The starting design was a nanobody (VHH) directed at a MazF-family toxin from Lactobacillaceae. Every structure and outcome here was computed, with each effect coming from a comparison of predicted interfaces and none from measurement.

Target sequence: MKIENTDIVYAYVRFSDKSGGKSRPVLIFQMPGYPLIAYKITSRYDNKPDYLKRVFYEIKHWQEAGLRKKSWVDTAFKIDMNRLQIVSIFGQLHIEDVIGLRDFINQL

Starting design: EVQLVESGGGQVETGGSLRLSCQASGSTSSIEAMAWFRQRPGKEREFVATINISRNIITYGSSVKGRFTISRDNAKSTVYLQMNSLKPEDTAVYYCYAEYNARESWGQGTQVTVSS

Here is the predicted structure of the unmutated complex.
């Protein structure tokens, strides 16, 4: 199973303290000049404090990307690829969201 | 570094057809996706069509689906946009886009004008 930049995958994510992990959707994404990493994807936005909402990118084309509900990329929740065990591939981020997310991250 | 040059724009009557071309040069083996966007007068730039190179997946904007066809000539690093059943609402500057190494390149744009 080949994983590519902009893939949306379901993955087991080990906790950083190695106490276990949790399976969740993540975005495999690369910014220019940085290694490929994963970002947490969440459908839970409304109950977050404002300082967290400022770093959530709203995925415009979540359905085409293989997600079941409106979802956000949590740009502050970065996950090294070595913490992932890929379970399945949902799809790829739409090109408008690739451009939009790159712009969003560059403005932070 | 990828450079993009569009061609094939022009004026056409409602119901007519045009074919746009976009030729990539430079580091073309690194291109991961190519796309067409357009900017209508007074509007923000909007998505028209894309082709993902490695997975050969094609997606269209809702306003052009069924009328426009994106295609690629692998040997020439060229992408095309066949535009059929053109409407005055399709009048715009059409831009070619390439995604490569997490970077973006844009062409200079080519004008398409659809007269009543």
């Amino acid at each position: 199973m080949k994983i590519e930049n902009t893939d949306i995958v379901y993955a087991y994510v080990r906790f950083s303290d190695k106490s276990g992990g949790k399976s969740r959707p993540v975005l495999i994404f690369q910014m220019p000049g940085y290694p490929l990493i994963a970002y947490k994807i969440t459908s839970r936005y409304d109950n977050k404090p404002d300082y967290l909402k400022r770093v959530f990118y709203e995925i415009k084309h979540w359905q085409e990307a293989g997600l079941r509900k409106k979802s956000w990329v949590d740009t502050a929740f970065k996950i090294d690829m070595n913490r992932l065990q890929i379970v399945s591939i949902f799809g790829q981020l739409h090109i408008e969201d690739v451009i939009g997310l790159r712009d969003f991250i560059n403005q932070l | 570094e990828v450079q993009l040059v569009e061609s094939g724009g022009g004026q056409v009557e409602t119901g007519g057809s045009l074919r746009l071309s976009c030729q990539a040069s430079g580091s073309t083996s690194s291109i991961e996706a190519m796309a067409w966007f357009r900017q209508r007068p007074g509007k923000e730039r909007e998505f028209v069509a894309t082709i993902n190179i490695s997975r050969n997946i094609i997606t269209y904007g809702s306003s052009v689906k069924g009328r426009f066809t994106i295609s690629r000539d692998n040997a020439k690093s060229t992408v095309y946009l066949q535009m059929n059943s053109l409407k005055p609402e399709d009048t715009a500057v059409y831009y070619c886009y390439a995604e490569y190494n997490a970077r973006e390149s844009w062409g200079q744009g080519t004008q398409v004008t659809v007269s009543s």

Residues are numbered sequentially along each chain, without an antibody numbering scheme. The binder's framework residues Phe37, Phe47 and Trp106, with Thr50 of CDR2 and Tyr97 of CDR3, covered a target helix bearing Ile95, Glu96 and Ile99. In CDR2, Asn52 hydrogen-bonded to target Gln92 and Ser54 to target Glu4, while Arg55 formed salt bridges with target Glu4 and Asp7. In CDR3, Glu99 and Glu104 paired with target Arg102, and Ala102 and Arg103 rested against the target loop around Pro32. Each candidate was compared with the template, the best design up to that point.

## Candidate 1

Making p.Glu99Asp in CDR3 lowered predicted binding. The shorter aspartate kept the salt bridge with target Arg102, and binder Glu104 no longer sat close to the like charge of target Asp103. These contacts did not explain the loss, and the starting design remained the template.

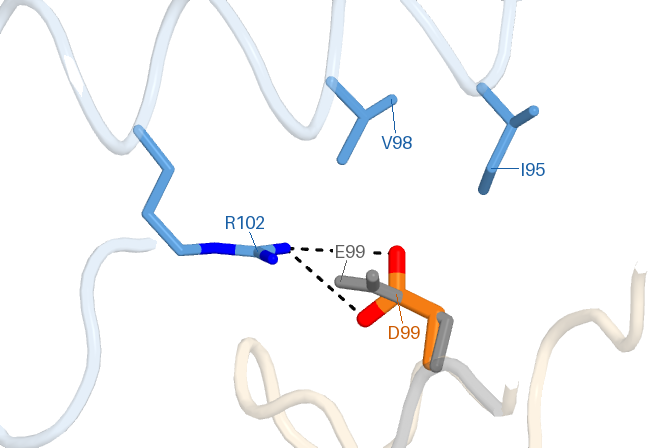
The p.Glu99Asp change near target Ile95, Val98 and Arg102, with the old side chain gray, the new one orange and target residues blue. These views use one predicted model apiece and draw its polar contacts as dashes; a bond that most other predictions lack is treated as absent in the text.

## Candidate 2

Scoring p.Glu32Asn in CDR1 suggested better binding. The glutamate had only grazed target Asn5, and the asparagine made no lasting contact. Removing a negative charge near the target's acidic Glu4 may have helped, though that was an inference. This candidate became the template.

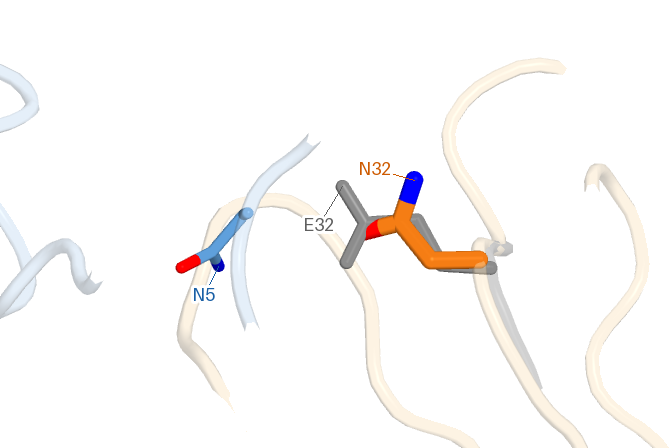
The p.Glu32Asn change beside target Asn5.

## Candidate 3

Taken together, p.Glu99Ser, p.Ala102Val and p.Glu104Tyr appeared to disfavor predicted binding strongly. These CDR3 changes removed the salt bridges to target Arg102, although Tyr104 lay against it. Val102 touched only target Gln30, giving up alanine's contacts with Met31 and Pro32 and its backbone hydrogen bond to Arg102. New hydrogen bonds from binder Thr59 and Tyr97 evidently did not compensate, and the set was dropped.

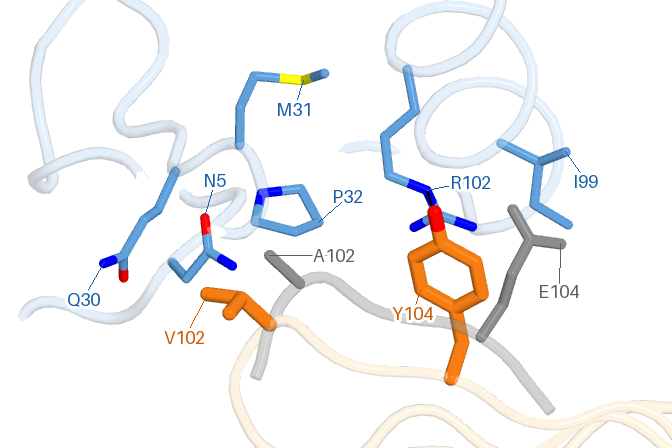
The p.Ala102Val and p.Glu104Tyr changes near target Gln30, Met31, Pro32 and Arg102.

## Candidate 4

With p.Tyr97Trp, the binder was expected to bind far worse. The CDR3 tyrosine had rested on target Ile95 and Ile99, whereas the variant could not be placed reliably on the target. The larger indole probably fitted poorly where a phenol ring had matched the helix surface. Tyr97 was retained.

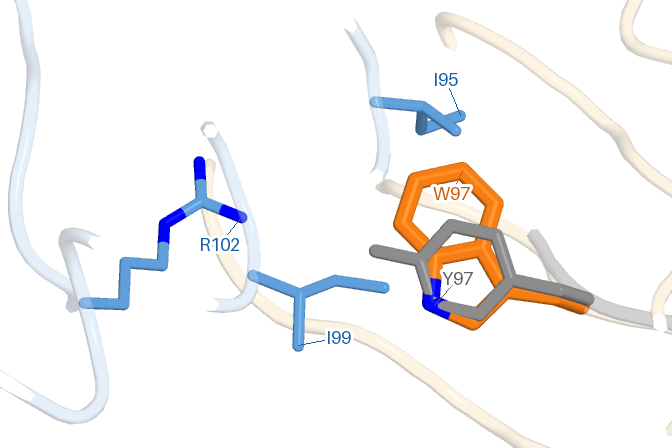
The p.Tyr97Trp change near target Ile95, Ile99 and Arg102.

## Candidate 5

In simulations of the complex, the variant with p.Ile57Leu, p.Thr59Val and p.Tyr97Arg was predicted to bind far less favorably than the template. No dependable binding mode emerged. In CDR2, Ile57 and Thr59 had only brushed target Gln92 and His94, respectively. Putting a charge in place of the ring over target Ile95 and Ile99 was therefore the likeliest cause, though it was not isolated. The template stood.

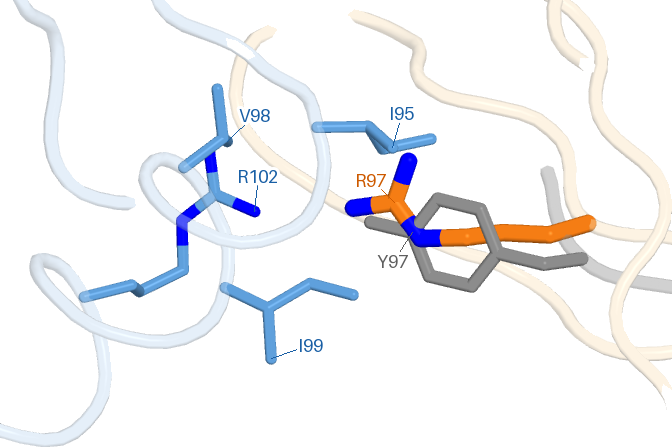
The p.Tyr97Arg change near target Ile95, Val98, Ile99 and Arg102.

## Candidate 6

Making p.Asn101Leu, p.Ala102Gly and p.Arg103Tyr in CDR3 raised predicted binding. Leu101 lightly touched the target loop from Gln30 to Gly33, where asparagine had made no stable contact. Gly102 gave up alanine's packing on that loop but kept the backbone hydrogen bond to target Arg102. Tyr103 took over the contact with target Pro32, and aromatic rings often pair well with proline. Credit could not be divided, and all three changes entered the template.

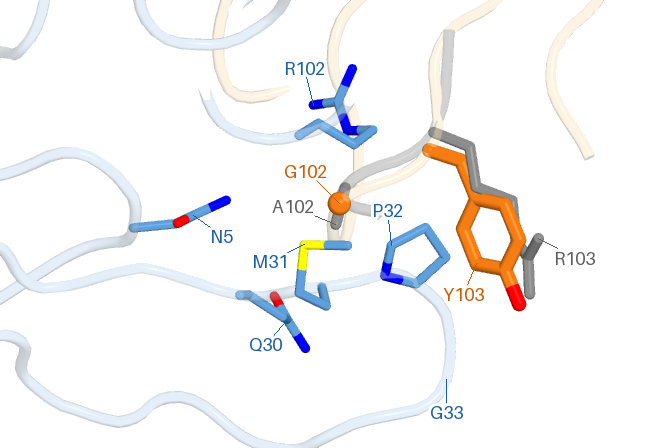
The p.Ala102Gly and p.Arg103Tyr changes near target Gln30, Met31, Pro32 and Arg102.

## Candidate 7

Scoring p.Ala33Ile, p.Glu99Leu and p.Glu104Gln suggested better binding. In CDR1, Ile33 packed against target Ile95, which alanine had scarcely reached. Leu99 gave up the salt bridge to target Arg102 and contact with Ile95 but stayed against Val98. Gln104 traded its own salt bridge for a hydrogen bond and packing with target Arg102, and no longer set a negative charge near target Asp103. Binder Asn52 also switched its hydrogen bond from target Gln92 to Glu4.

A more hydrophobic, less acidic surface plausibly suited this helix, though no change was tested alone. All three were carried forward.

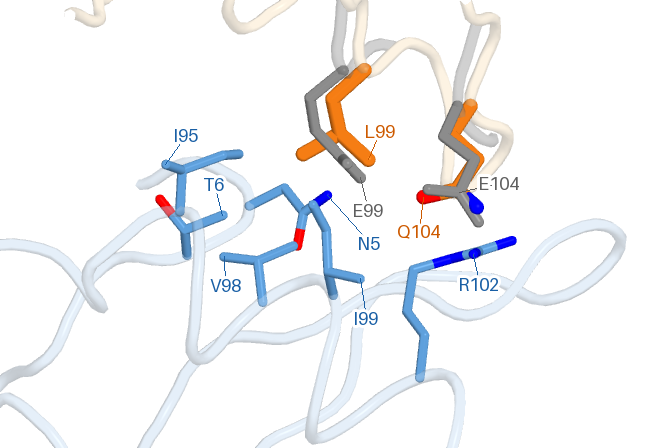
The p.Glu99Leu and p.Glu104Gln changes near target Ile95, Val98, Ile99 and Arg102.

## Candidate 8

Taken as a set, p.Ser54Arg, p.Tyr100Trp and p.Tyr103Arg appeared roughly neutral for predicted binding. Arg54 replaced serine's hydrogen bond to target Glu4 with a salt bridge but came near the positive target Lys2, so the effects may have cancelled. Neither aromatic residue at binder position 100 held a contact, and Arg103 lay on target Pro32 as tyrosine had. The template was kept.

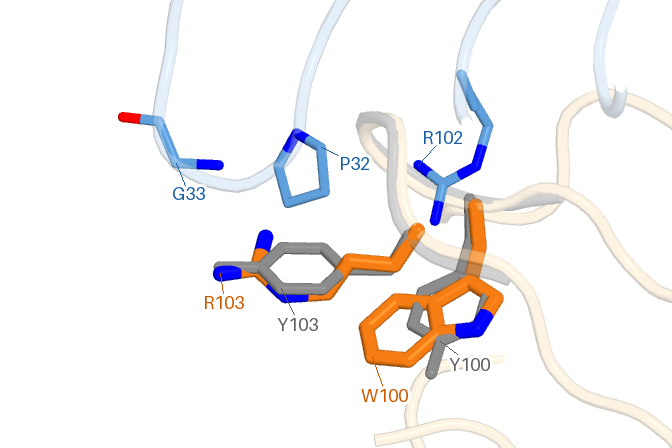
The p.Tyr103Arg and p.Tyr100Trp changes near target Pro32, Gly33 and Arg102.

## Candidate 9

With p.Ser54Leu, the binder was expected to bind about equally well. Leucine exchanged the hydrogen bond to target Glu4 for packing against Lys2 and Glu4, while binder Arg55 lost its packing on Glu4. This CDR2 position seemed able to use either polar or nonpolar contact. Serine stayed in the template.

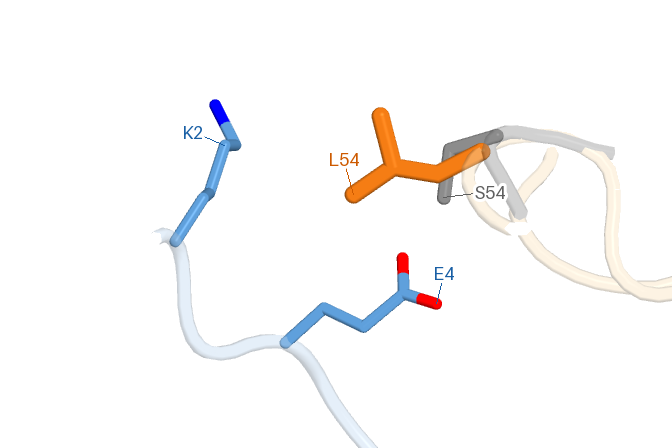
The p.Ser54Leu change beside target Lys2 and Glu4.

## Candidate 10

In simulations of the complex, the p.Gly102Lys variant was predicted to bind less favorably than the template. Lysine kept the backbone hydrogen bond to target Arg102 and added packing on Gln30, Met31 and Pro32, so lost contacts were not the explanation. A long, charged side chain may have been costly to accommodate against this loop, or CDR3 may have needed glycine's backbone freedom. Gly102 was retained.

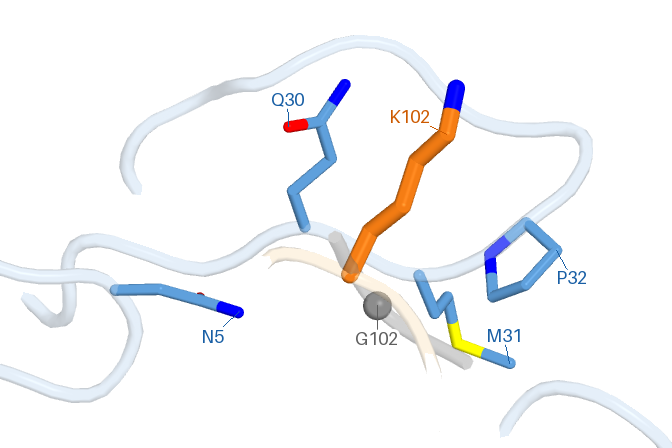
The p.Gly102Lys change near target Asn5, Gln30, Met31 and Pro32.

## Candidate 11

Making p.Ser54Lys, p.Leu99His and p.Gly102Asp sharply lowered predicted binding. The variant's position on the target was too uncertain to read new contacts. Since binder position 54 had tolerated other residues, suspicion fell on the polar histidine replacing leucine against target Val98, and on the aspartate replacing glycine. None of the changes was kept.

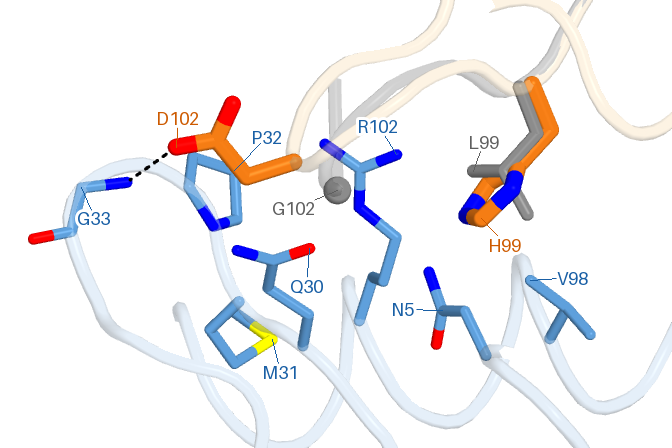
The p.Gly102Asp and p.Leu99His changes near target Gln30, Pro32, Val98 and Arg102.

## Candidate 12

Scoring p.Asn32Gln, p.Asn52Arg and p.Tyr103Arg suggested essentially unchanged binding. Gln32 turned a glancing contact into a hydrogen bond with target Asn5. Arg52 gave up asparagine's bond to target Glu4, instead bonding to Thr6 and the Leu93 backbone and lying against Gln92. Arg103 still met target Pro32. The added hydrogen bonds brought no net gain, perhaps because they merely replaced bonds to water, and the template stood.

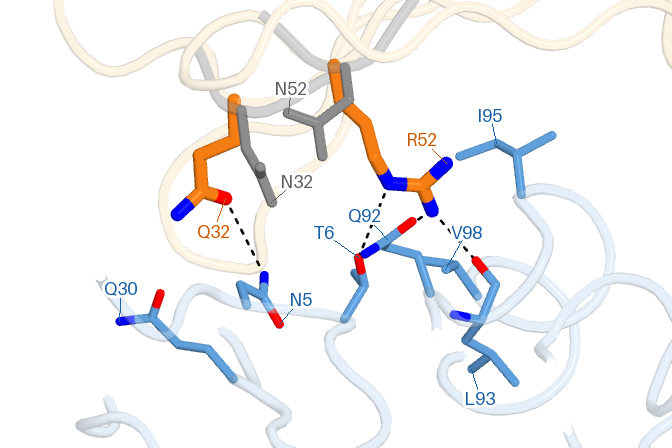
The p.Asn52Arg and p.Asn32Gln changes near target Asn5, Thr6, Gln92 and Leu93.

## Candidate 13

Taken together, p.Asn32Leu, p.Arg55Tyr and p.Gly102Glu appeared to disfavor predicted binding strongly. Leu32, like asparagine, only skimmed the target. Tyr55 hydrogen-bonded to target Asp7 and touched Gln92, but lost arginine's salt bridges to Glu4 and Asp7 and its bond to the Lys2 backbone. Glu102 pressed against the target's Pro32 loop much as lysine had. Both lost charge pairing and crowding were plausible causes, and the set was dropped.

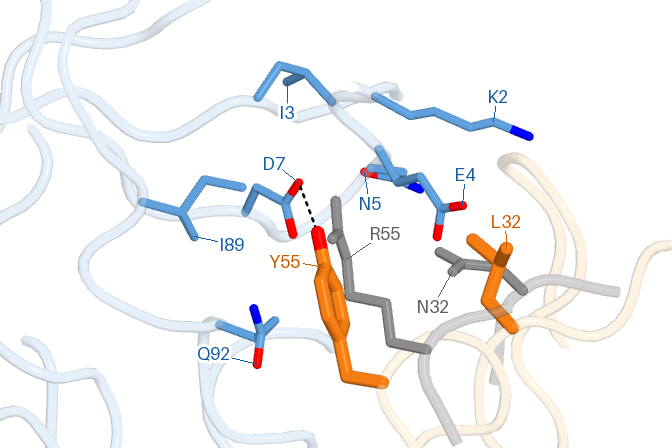
The p.Arg55Tyr and p.Asn32Leu changes near target Lys2, Glu4, Asn5, Asp7 and Gln92.

## Candidate 14

With p.Tyr97Met, p.Gly102Tyr and p.Tyr103Ala, the binder was expected to bind far worse. No trustworthy arrangement of the complex was found. The changes removed the rings that had covered target Ile95, Ile99 and Pro32, and put a bulky residue in glycine's place. Any of these could have mattered, and the template was kept.

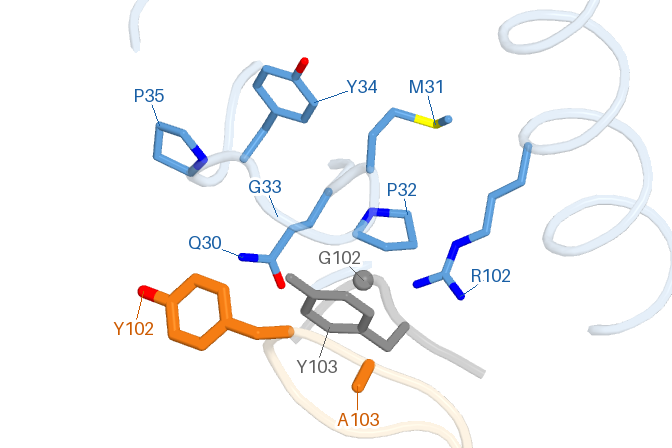
The p.Gly102Tyr and p.Tyr103Ala changes near target Gln30, Pro32, Tyr34 and Arg102.

## Candidate 15

In simulations of the complex, the variant with p.Ile33Val, p.Tyr97His and p.Gly102Glu was computed to bind far less favorably than the template. Its placement was unresolved. Valine and histidine offered less hydrophobic surface at positions that had covered target Ile95, and glycine again gave way to a charged residue. The effects could not be separated, and nothing was carried forward.

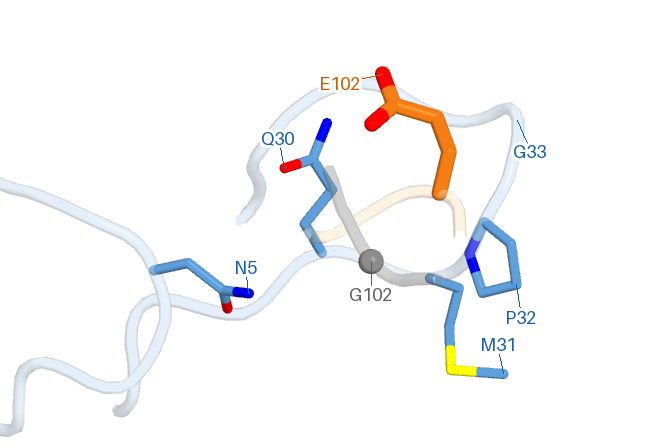
The p.Gly102Glu change near target Asn5, Gln30, Met31 and Pro32, with the variant laid onto the template's pose.

## Candidate 16

Making p.Arg55Phe, p.Leu99Phe and p.Tyr103Trp lowered predicted binding. Phe55 still touched target Glu4 but could form none of arginine's salt bridges or hydrogen bonds, and binder Asn52 lost its bond to Glu4. Phe99 reached beyond target Val98 to Asn5, Thr6 and Arg102, while Trp103 stayed on Pro32. The wider packing apparently did not offset the lost polar contacts, and the template stood.

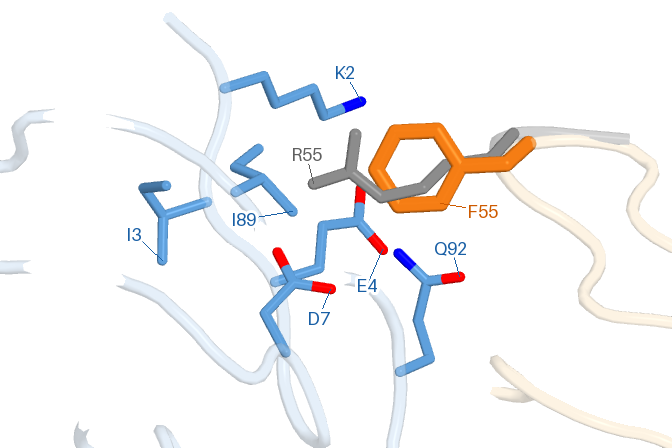
The p.Arg55Phe change near target Lys2, Glu4, Asp7 and Gln92.

## Candidate 17

Scoring p.Ile33Thr, p.Leu101Phe and p.Tyr103Gln suggested poorer binding. Thr33 still met target Ile95, Gln103 still met Pro32, and Phe101 grazed a little less of the target loop than leucine had. With contacts so similar, the cause was unclear, although more polar side chains may have suited these nonpolar partners less well. The set was dropped.

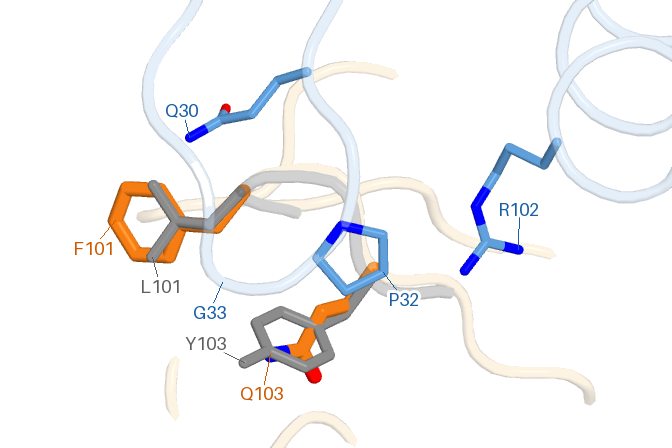
The p.Tyr103Gln and p.Leu101Phe changes near target Gln30, Pro32, Gly33 and Arg102.

## Candidate 18

Taken as a set, p.Ser54Arg, p.Arg55Tyr and p.Gly102Arg appeared to disfavor predicted binding strongly. Arg54 took over the salt bridge to target Glu4 and the bond to the Lys2 backbone, but Tyr55 only brushed Asp7 and Ile89, losing the charge pairing with Asp7. Binder Arg102 lay against target Gln30, Met31 and Pro32 and kept its backbone bond. Moving the CDR2 arginine by one position did not rescue the combination, and the template was kept.

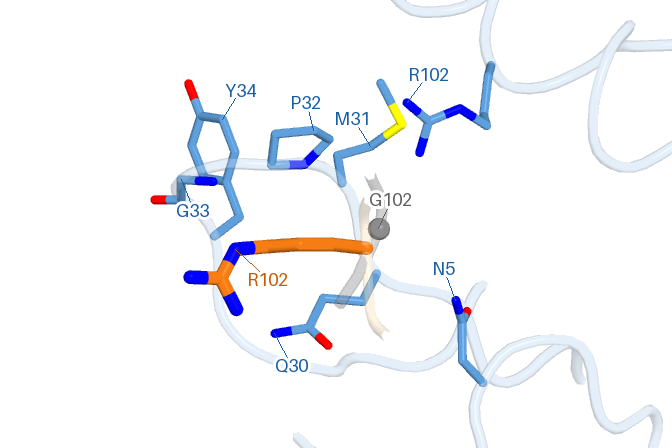
The p.Gly102Arg change near target Gln30, Met31, Pro32 and Arg102.

## The final design

Candidate 7 was the best overall, with a confidently modelled interface and far better predicted binding than the start. It carried p.Glu32Asn, p.Ala33Ile, p.Glu99Leu, p.Asn101Leu, p.Ala102Gly, p.Arg103Tyr and p.Glu104Gln.

Final design: EVQLVESGGGQVETGGSLRLSCQASGSTSSINIMAWFRQRPGKEREFVATINISRNIITYGSSVKGRFTISRDNAKSTVYLQMNSLKPEDTAVYYCYALYLGYQSWGQGTQVTVSS

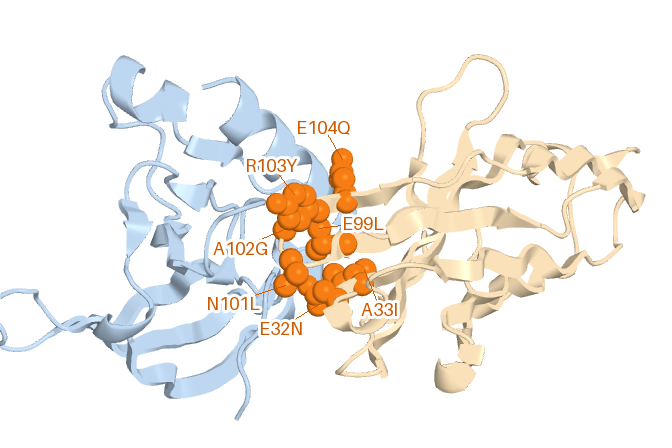
The whole final complex, with the target pale blue, the binder pale orange and side chains that differ from the start as orange spheres.

## What this target wants

The predictions favored hydrophobic cover for target Ile95, Val98 and Ile99, supplied by binder Ile33, Phe37, Phe47, Thr50, Tyr97, Leu99 and Trp106. Every candidate that replaced Tyr97 lost a reliable placement, although only tryptophan was tested alone. At the target's acidic Glu4 and Asp7, they favored the positive Arg55, with Asn52 and Ser54 as hydrogen-bonding neighbors and a neutral residue at binder position 32. Target Arg102 was well served by neutral Gln104 and the backbone of Gly102, without a salt bridge. Target Pro32 was covered by Tyr103, though arginine there appeared tolerable, and binder position 54 also accepted variety.

The predictions argued against enlarging binder Gly102, replacing Tyr97, putting an aromatic residue in place of Arg55, or making positions 33 and 99 more polar, with the caution that much of this evidence came from combined changes. Extra contacts alone were a poor guide to better predicted binding.